A phenylalanine on a helix of the cobalamin biosynthesis protein CbiX, from Verrucomicrobiota, marks this target site, with a proline and a tryptophan close by. The binder is a 122-residue nanobody. All structures and binding effects here are computed, not measured, and may be mistaken.

Target sequence: MQRKVGVVVFTHGSRVPAGNAPLLRLVEQLRQRLGTDHIEPCFMELGRPPIPAALKKLVRHGCTHIYGYALFLVPGSHLTEDIPFIFAQTLKKHPGVTWEISPALLHDPQMVEFVARHIAPVLGRE

Starting nanobody: QVQLQESGGGLVQAGDSLRLSCTTSGSTFIIGGMGWFRQAPGEEREFGASITSGGSTNYADSVKGRFTISRDNAKNTVYLQMNSLKAEDTAVYYCAAAVRRADGGNVLRLYWGQGTQVTVSS

Computed backbone of the complex, before any changes:
């Protein structure tokens, strides 16, 4: 069977409902930019849909590999404590589906450039 | 590379107790959550219990009250105390751990042991 990759983009979530809208917008933009509908938003705890629902949706659409893109700043005690077990339990009836989860964002060296773009004007620099 | 090794499985009678152990080894990693899954013949591997590095636990409904998970962070070891065993508990028990490098630059997944057989006769 041909490999079919789905993506879940997830974060912890917010008790303030408007605080979850940015993730939904990001995923909508990612679908357009990357030309695929197999990207789903989800929330670990405070928002809808929860991670299990997004994973199941991608499997129903025929995805054989799921990449979890973690919108977390740091490699967390919580990111390494719970989320891999949620993936494994949710996908237990689909042993042919593989998965993995991205590193946290601050590992990415592009974070330096992103933050610098915002700070430089305040310091009076280019 | 992370390696997980289970021990403590065996053949027991219904009502007996068993204690499973699982030790992680390897360099350049930090252990996060640890836990146990089990797989009965002809069935999928299913969650049993997990424990965070801070000691918070989670149990499947089928084992609550009979199984107790614990860990020794200094030894990178997780334990599963199984009391009041039933025939339905017969399975291969797999240890699982989530790990990361100190720099946080690795993808996250569960690492698994080879499994230890637990057989409960009536």
């Amino acid at each position: 069977m041909q490999r079919k990759v789905g993506v879940v983009v997830f974060t912890h979530g917010s008790r303030v409902p408007a605080g979850n809208a940015p993730l939904l917008r990001l995923v909508e933009q990612l679908r357009q930019r990357l030309g695929t509908d197999h990207i789903e938003p989800c929330f670990m705890e405070l928002g809808r849909p929860p991670i299990p629902a997004a994973l199941k949706k991608l499997v129903r659409h025929g995805c054989t590999h799921i990449y979890g893109y973690a919108l977390f700043l740091v490699p967390g005690s919580h990111l390494t404590e719970d989320i891999p077990f949620i993936f494994a339990q949710t996908l237990k009836k689909h042993p042919g589906v593989t998965w993995e989860i991205s590193p946290a964002l601050l590992h990415d060296p592009q974070m330096v450039e992103f933050v610098a773009r915002h700070i430089a004007p305040v310091l009076g620099r280019e | 590379q992370v390696q997980l090794q289970e021990s403590g499985g065996g053949l027991v009678q219904a009502g007996d107790s068993l204690r499973l152990s699982c030790t992680t080894s390897g360099s350049t990693f930090i252990i996060g959550g640890m836990g146990w899954f089990r797989q009965a013949p002809g069935e999928e591997r299913e969650f049993g219990a997990s424990i965070t590095s801070g000691g918070s636990t989670n149990y499947a409904d089928s084992v609550k009250g009979r199984f107790t998970i614990s860990r020794d962070n200094a030894k990178n070891t997780v334990y599963l105390q199984m009391n009041s065993l039933k025939a339905e508990d017969t399975a291969v028990y797999y240890c699982a751990a989530a790990v990361r490098r100190a720099d946080g630059g690795n993808v996250l997944r569960l690492y698994w042991g080879q499994g230890t057989q637990v057989t409960v006769s009536s």

Numbering is sequential along each chain, with no antibody scheme. Each variant makes replacements in the baseline, the best nanobody so far.

## Variant 1

Q: The binder's N106, in CDR3, grazes target P103. In what direction, if any, would N106E move predicted binding?

A: Downward, so the baseline stands. Glutamate grazes the same proline, and the contacts do not explain the drop.

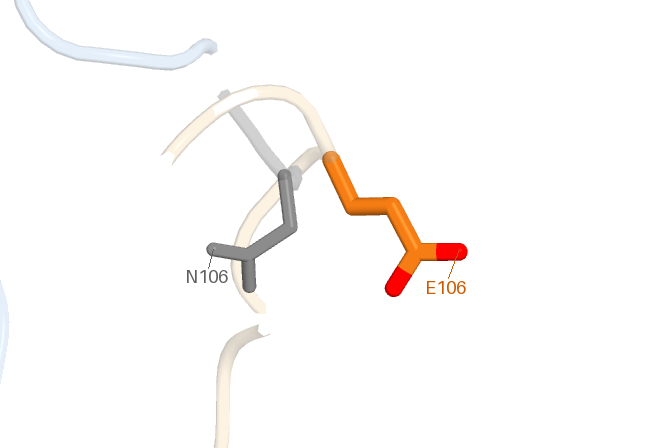
N106E, with the old side chain gray and the new orange; target residues, blue elsewhere, are too distant to draw. The close-ups each come from a single predicted structure, whose polar contacts are dashed; the text counts only contacts that most of the models share.

## Variant 2

Q: In CDR3, A98 rests on target P84, G105 brushes target P103 and H107, and V107 skims target E100, I101 and P103. What is the verdict on A98V/G105V/V107I: tighter, looser or the same predicted binding?

A: About the same, and none is kept. V98 packs against target T80, P84 and F85, and I107 against target Y67, E100 and I101, while V105 stays peripheral. Gains and costs may cancel.

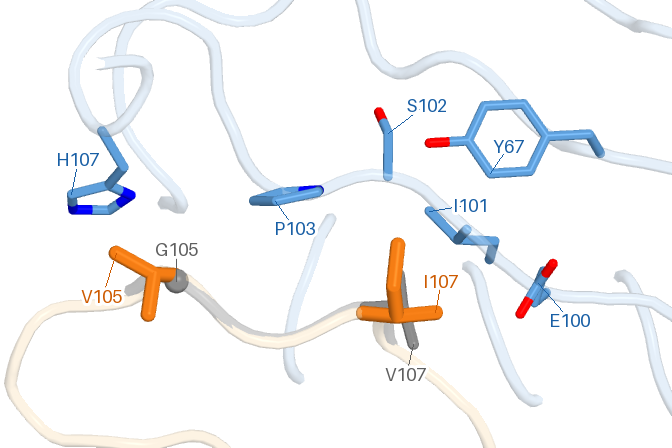
V107I and G105V with target Y67, E100, I101, S102, P103 and H107.

## Variant 3

Q: The binder's G105 lightly meets target P103 and H107. Is predicted binding preserved, improved or reduced following G105I?

A: Reduced, so glycine stays. Isoleucine only brushes target P103, although binder D103 gains a backbone hydrogen bond to target H107. A branched side chain may restrict the loop while burying little surface.

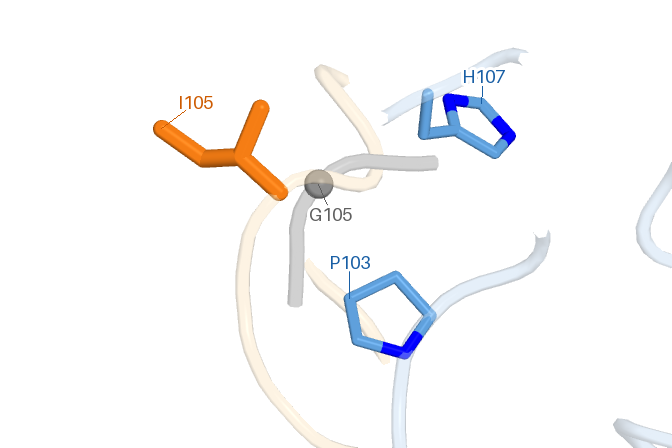
G105I with target P103 and H107.

## Variant 4

Q: R109, in CDR3, forms a salt bridge with target E100. Is any binding penalty expected from R109K?

A: None, and no bonus either, so arginine remains. Lysine loses the bridge and grazes target W99, while binder R100 gains packing on target P75. The bridge may be dispensable, or its loss offset.

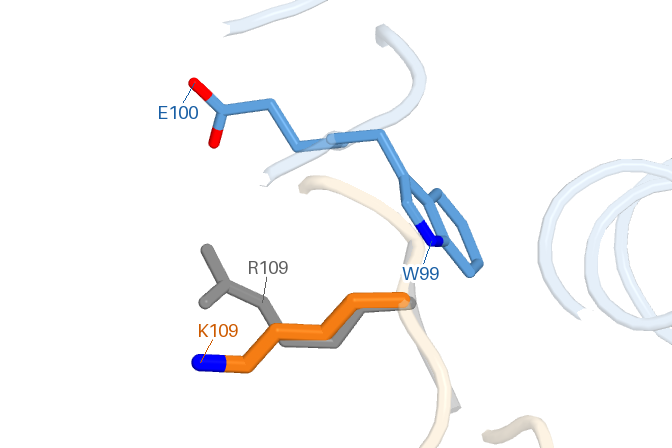
R109K with target W99 and E100.

## Variant 5

Q: The binder's N106 only just reaches target P103. Which way, if any, would N106Y move predicted binding?

A: Sharply downward, and it is dropped. The nanobody cannot be placed reliably. Since glutamate also does worse here, this part of the loop may disfavor larger side chains.

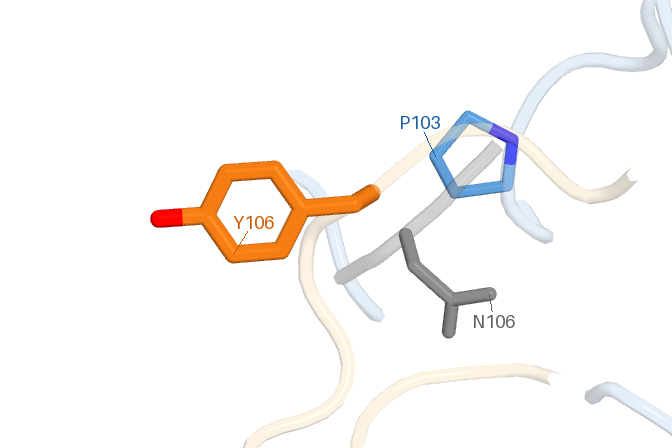
N106Y with target P103.

## Variant 6

Q: A96, at the base of CDR3, lightly touches target F85. Is modelled binding tighter, looser or the same with A96Q?

A: Much looser, so alanine stays. No dependable complex emerges. Glutamine is probably too long and polar for the space beside the target's ring.

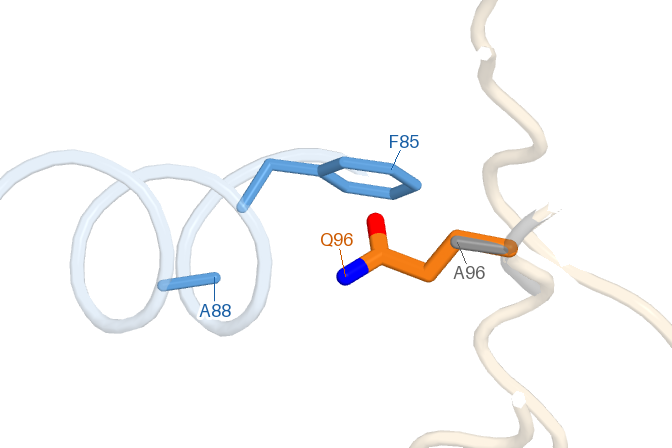
A96Q laid onto the earlier design's pose, with target F85 and A88.

## Variant 7

Q: In CDR1, G32 skims target T80 and E81, and G35 skims target F85, against which CDR2's S50 packs. Does G32Y/G35Y/S50N preserve, improve or reduce predicted binding?

A: It reduces it, and the baseline holds. Y32 packs on target T80, Y35 on target F85 and A88, and N50 on target F85, but the nanobody shifts. Binder G33 loses its hydrogen bonds, binder F37 trades target F85 for K92, and binder R45 and F47 pick up target P95 and F85, respectively. Added bulk may force the shift, though no single replacement can be blamed.

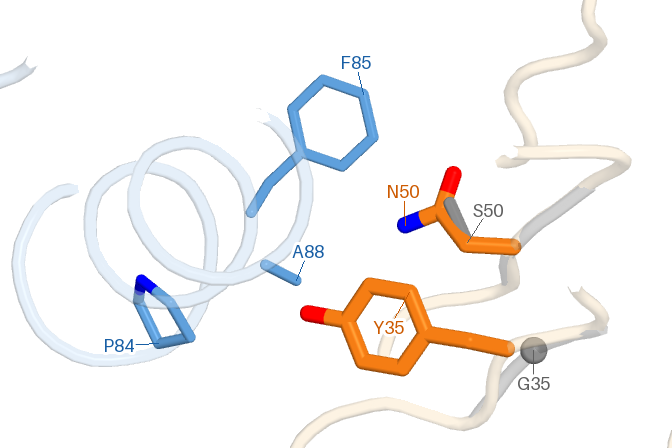
G35Y and S50N with target P84, F85 and A88, the old binder laid onto the new pose.

## Variant 8

Q: L110, in CDR3, nestles against target P84, F85 and W99. Is there any predicted binding penalty from L110E?

A: Yes, a large one, so leucine stays. The variant has no trustworthy placement, probably because burying a charge among these nonpolar rings is costly.

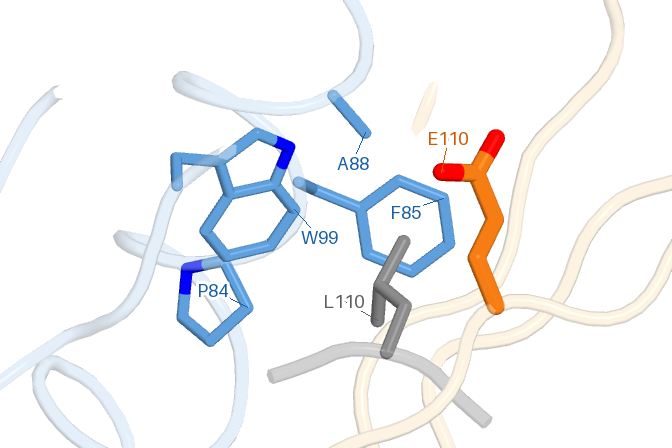
L110E with target P84, F85, A88 and W99.

## Variant 9

Q: In CDR3, A96 grazes target F85, R100 leans on target T80, and G105 brushes target P103 and H107. In what direction, if any, would A96R/R100T/G105D move computed binding?

A: Far downward, and all three are discarded. The complex is too uncertain to assign contacts. Crowding by R96 would fit the A96Q result, but the effects cannot be separated.

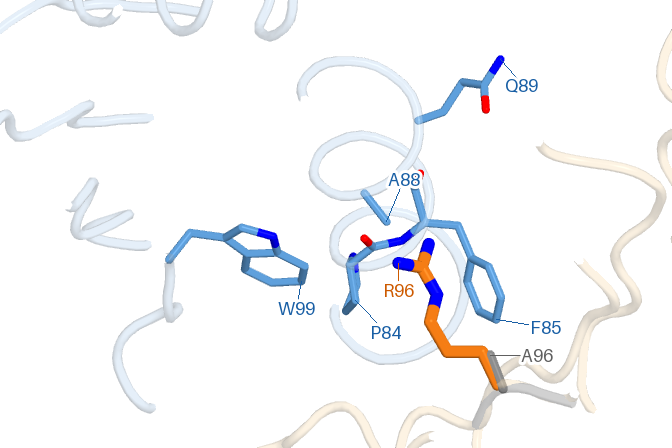
A96R laid onto the earlier design's pose, with target P84, F85, A88, Q89 and W99.

## Variant 10

Q: The backbone of CDR1's G33 hydrogen-bonds to target E81 and to the backbone of target T80. What is the verdict on G33Y: tighter, looser or the same predicted binding?

A: Far looser, so glycine remains. No convincing bound arrangement is found. Such a close backbone approach likely leaves no room for a ring.

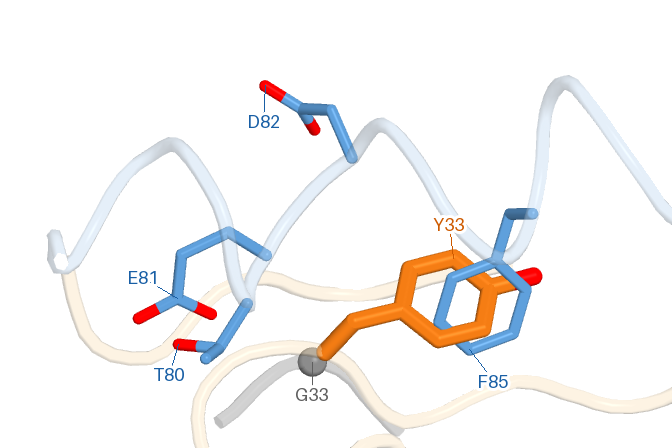
G33Y laid onto the earlier design's pose, with target T80, E81, D82 and F85.

## Variant 11

Q: L108, in CDR3, packs against target L79, T80 and I101, and shares a backbone hydrogen bond with I101. Is modelled binding preserved, improved or reduced following L108F?

A: Reduced, and leucine is retained. Phenylalanine merely skims target P84, W99 and I101, and the hydrogen bond disappears. The rigid ring may lift the loop off the target's strand.

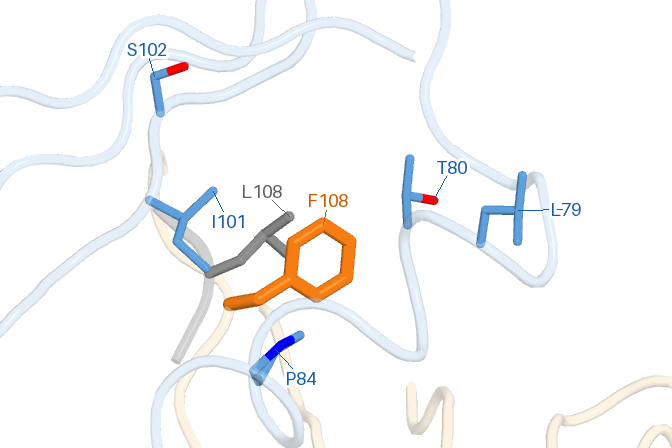
L108F with target L79, T80, P84, I101 and S102.

## Variant 12

Q: The binder's A98 sits against target P84. Is any binding penalty expected from A98S?

A: None; it is a predicted bonus, and A98S joins the baseline. Serine keeps that packing and hydrogen-bonds to the backbone of target T80, although binder G33 loses its bonds to target T80 and E81. A small hydroxyl may suit this spot by reaching the backbone with little added bulk.

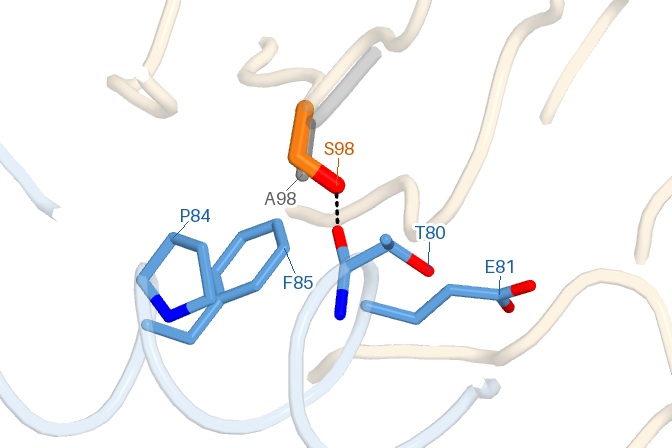
A98S with target T80, E81, P84 and F85.

## Variant 13

Q: The binder's L110 still lies against target P84, F85 and W99. Which way, if any, would L110I move predicted binding?

A: Steeply downward, so the A98S baseline stands. No reliable complex results. Isoleucine is similarly nonpolar but branches nearer the backbone, which suggests that shape matters here too.

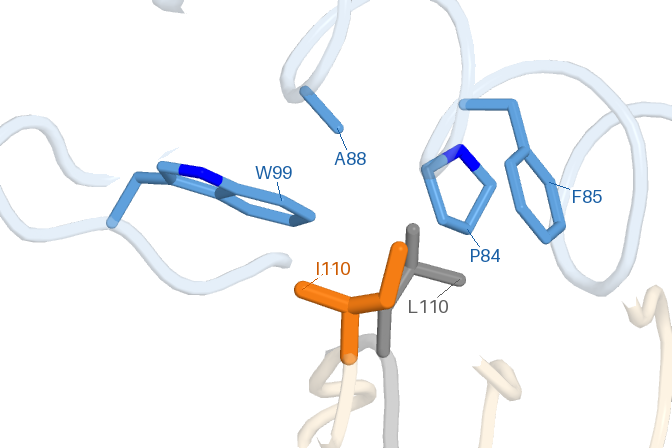
L110I with target P84, F85, A88 and W99.

## Variant 14

Q: The binder's V107 now packs against target E100. Is predicted binding tighter, looser or the same with V107I alone?

A: Tighter, making A98S/V107I the baseline. Isoleucine covers both target E100 and I101, so its extra carbon probably improves the fit along the strand. In the framework, F37 gains target Q89 and E44 gains target P95, while F47 loses its hydrogen bond to target Q89 and R45 nears the like-charged target K92.

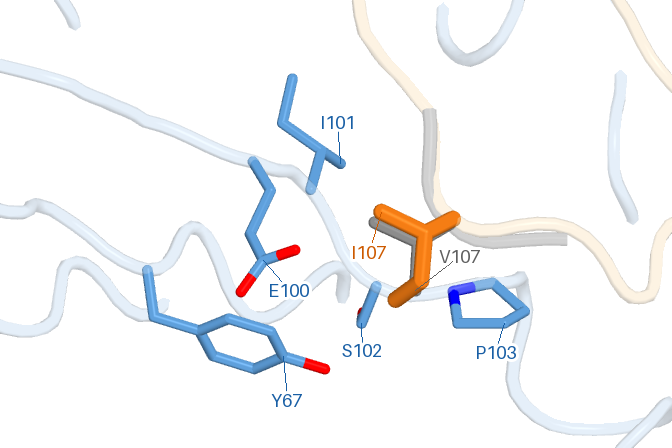
V107I with target Y67, E100, I101, S102 and P103.

## Variant 15

Q: CDR2's G54 has no lasting target contact, binder S98 bonds to target T80 and rests on target P84, and binder N106 grazes target P103. Is predicted binding preserved, improved or reduced following G54D/S98G/N106G?

A: Improved, and all three are kept. D54 hydrogen-bonds to target S77, G98 makes no consistent contact, and G106 brushes target S102 and P103. Binder R100 bonds to the backbone of target S102, and binder F47 regains its bond to target Q89. Binder E44 moves from target P95 to K92, which binder R45 leaves. New hydrogen bonds and less repulsion may explain the gain, but no replacement is tested alone.

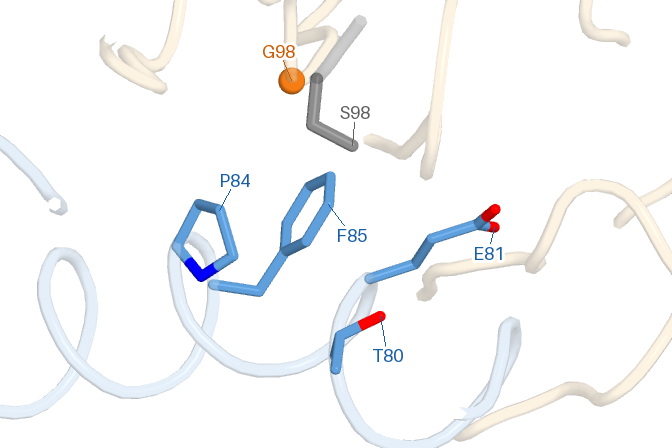
S98G with target T80, E81, P84 and F85.

## What the target wants

The best design is G54D/A98G/N106G/V107I relative to the start, and it is predicted to bind far better, with a confidently modelled interface.

Final nanobody: QVQLQESGGGLVQAGDSLRLSCTTSGSTFIIGGMGWFRQAPGEEREFGASITSDGSTNYADSVKGRFTISRDNAKNTVYLQMNSLKAEDTAVYYCAAGVRRADGGGILRLYWGQGTQVTVSS

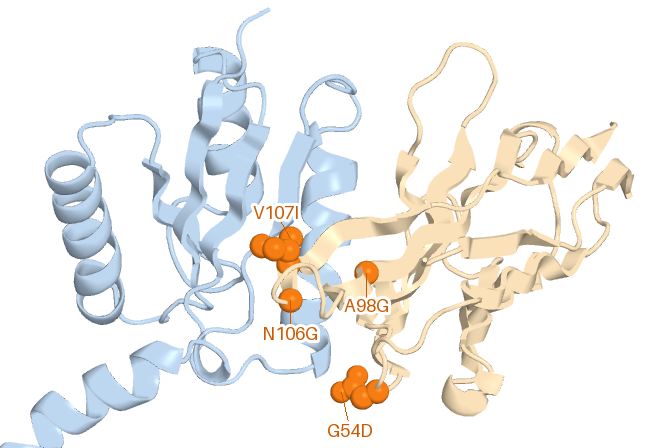
The final complex, target pale blue and binder pale orange, with side chains that differ from the start as orange spheres.

The predictions favor a closely fitted nonpolar core. Binder position 110 needs leucine against target P84, F85 and W99, and position 108 prefers leucine, its backbone paired with target I101. Isoleucine at binder 107 extends the packing along that strand, while framework aromatics F37, F47 and W112 cover target F85, A88 and Q89.

Polar contacts surround this core. Binder S53 and D54 hydrogen-bond to target E81 and S77, and binder E46 and R109 form salt bridges with target K92 and E100, although lysine serves about as well at 109.

The predictions also favor small residues at binder positions 33, 96, 98, 105 and 106. They argue against rings at 33, 106 and 108, long side chains at 96, and either glutamate or isoleucine at 110.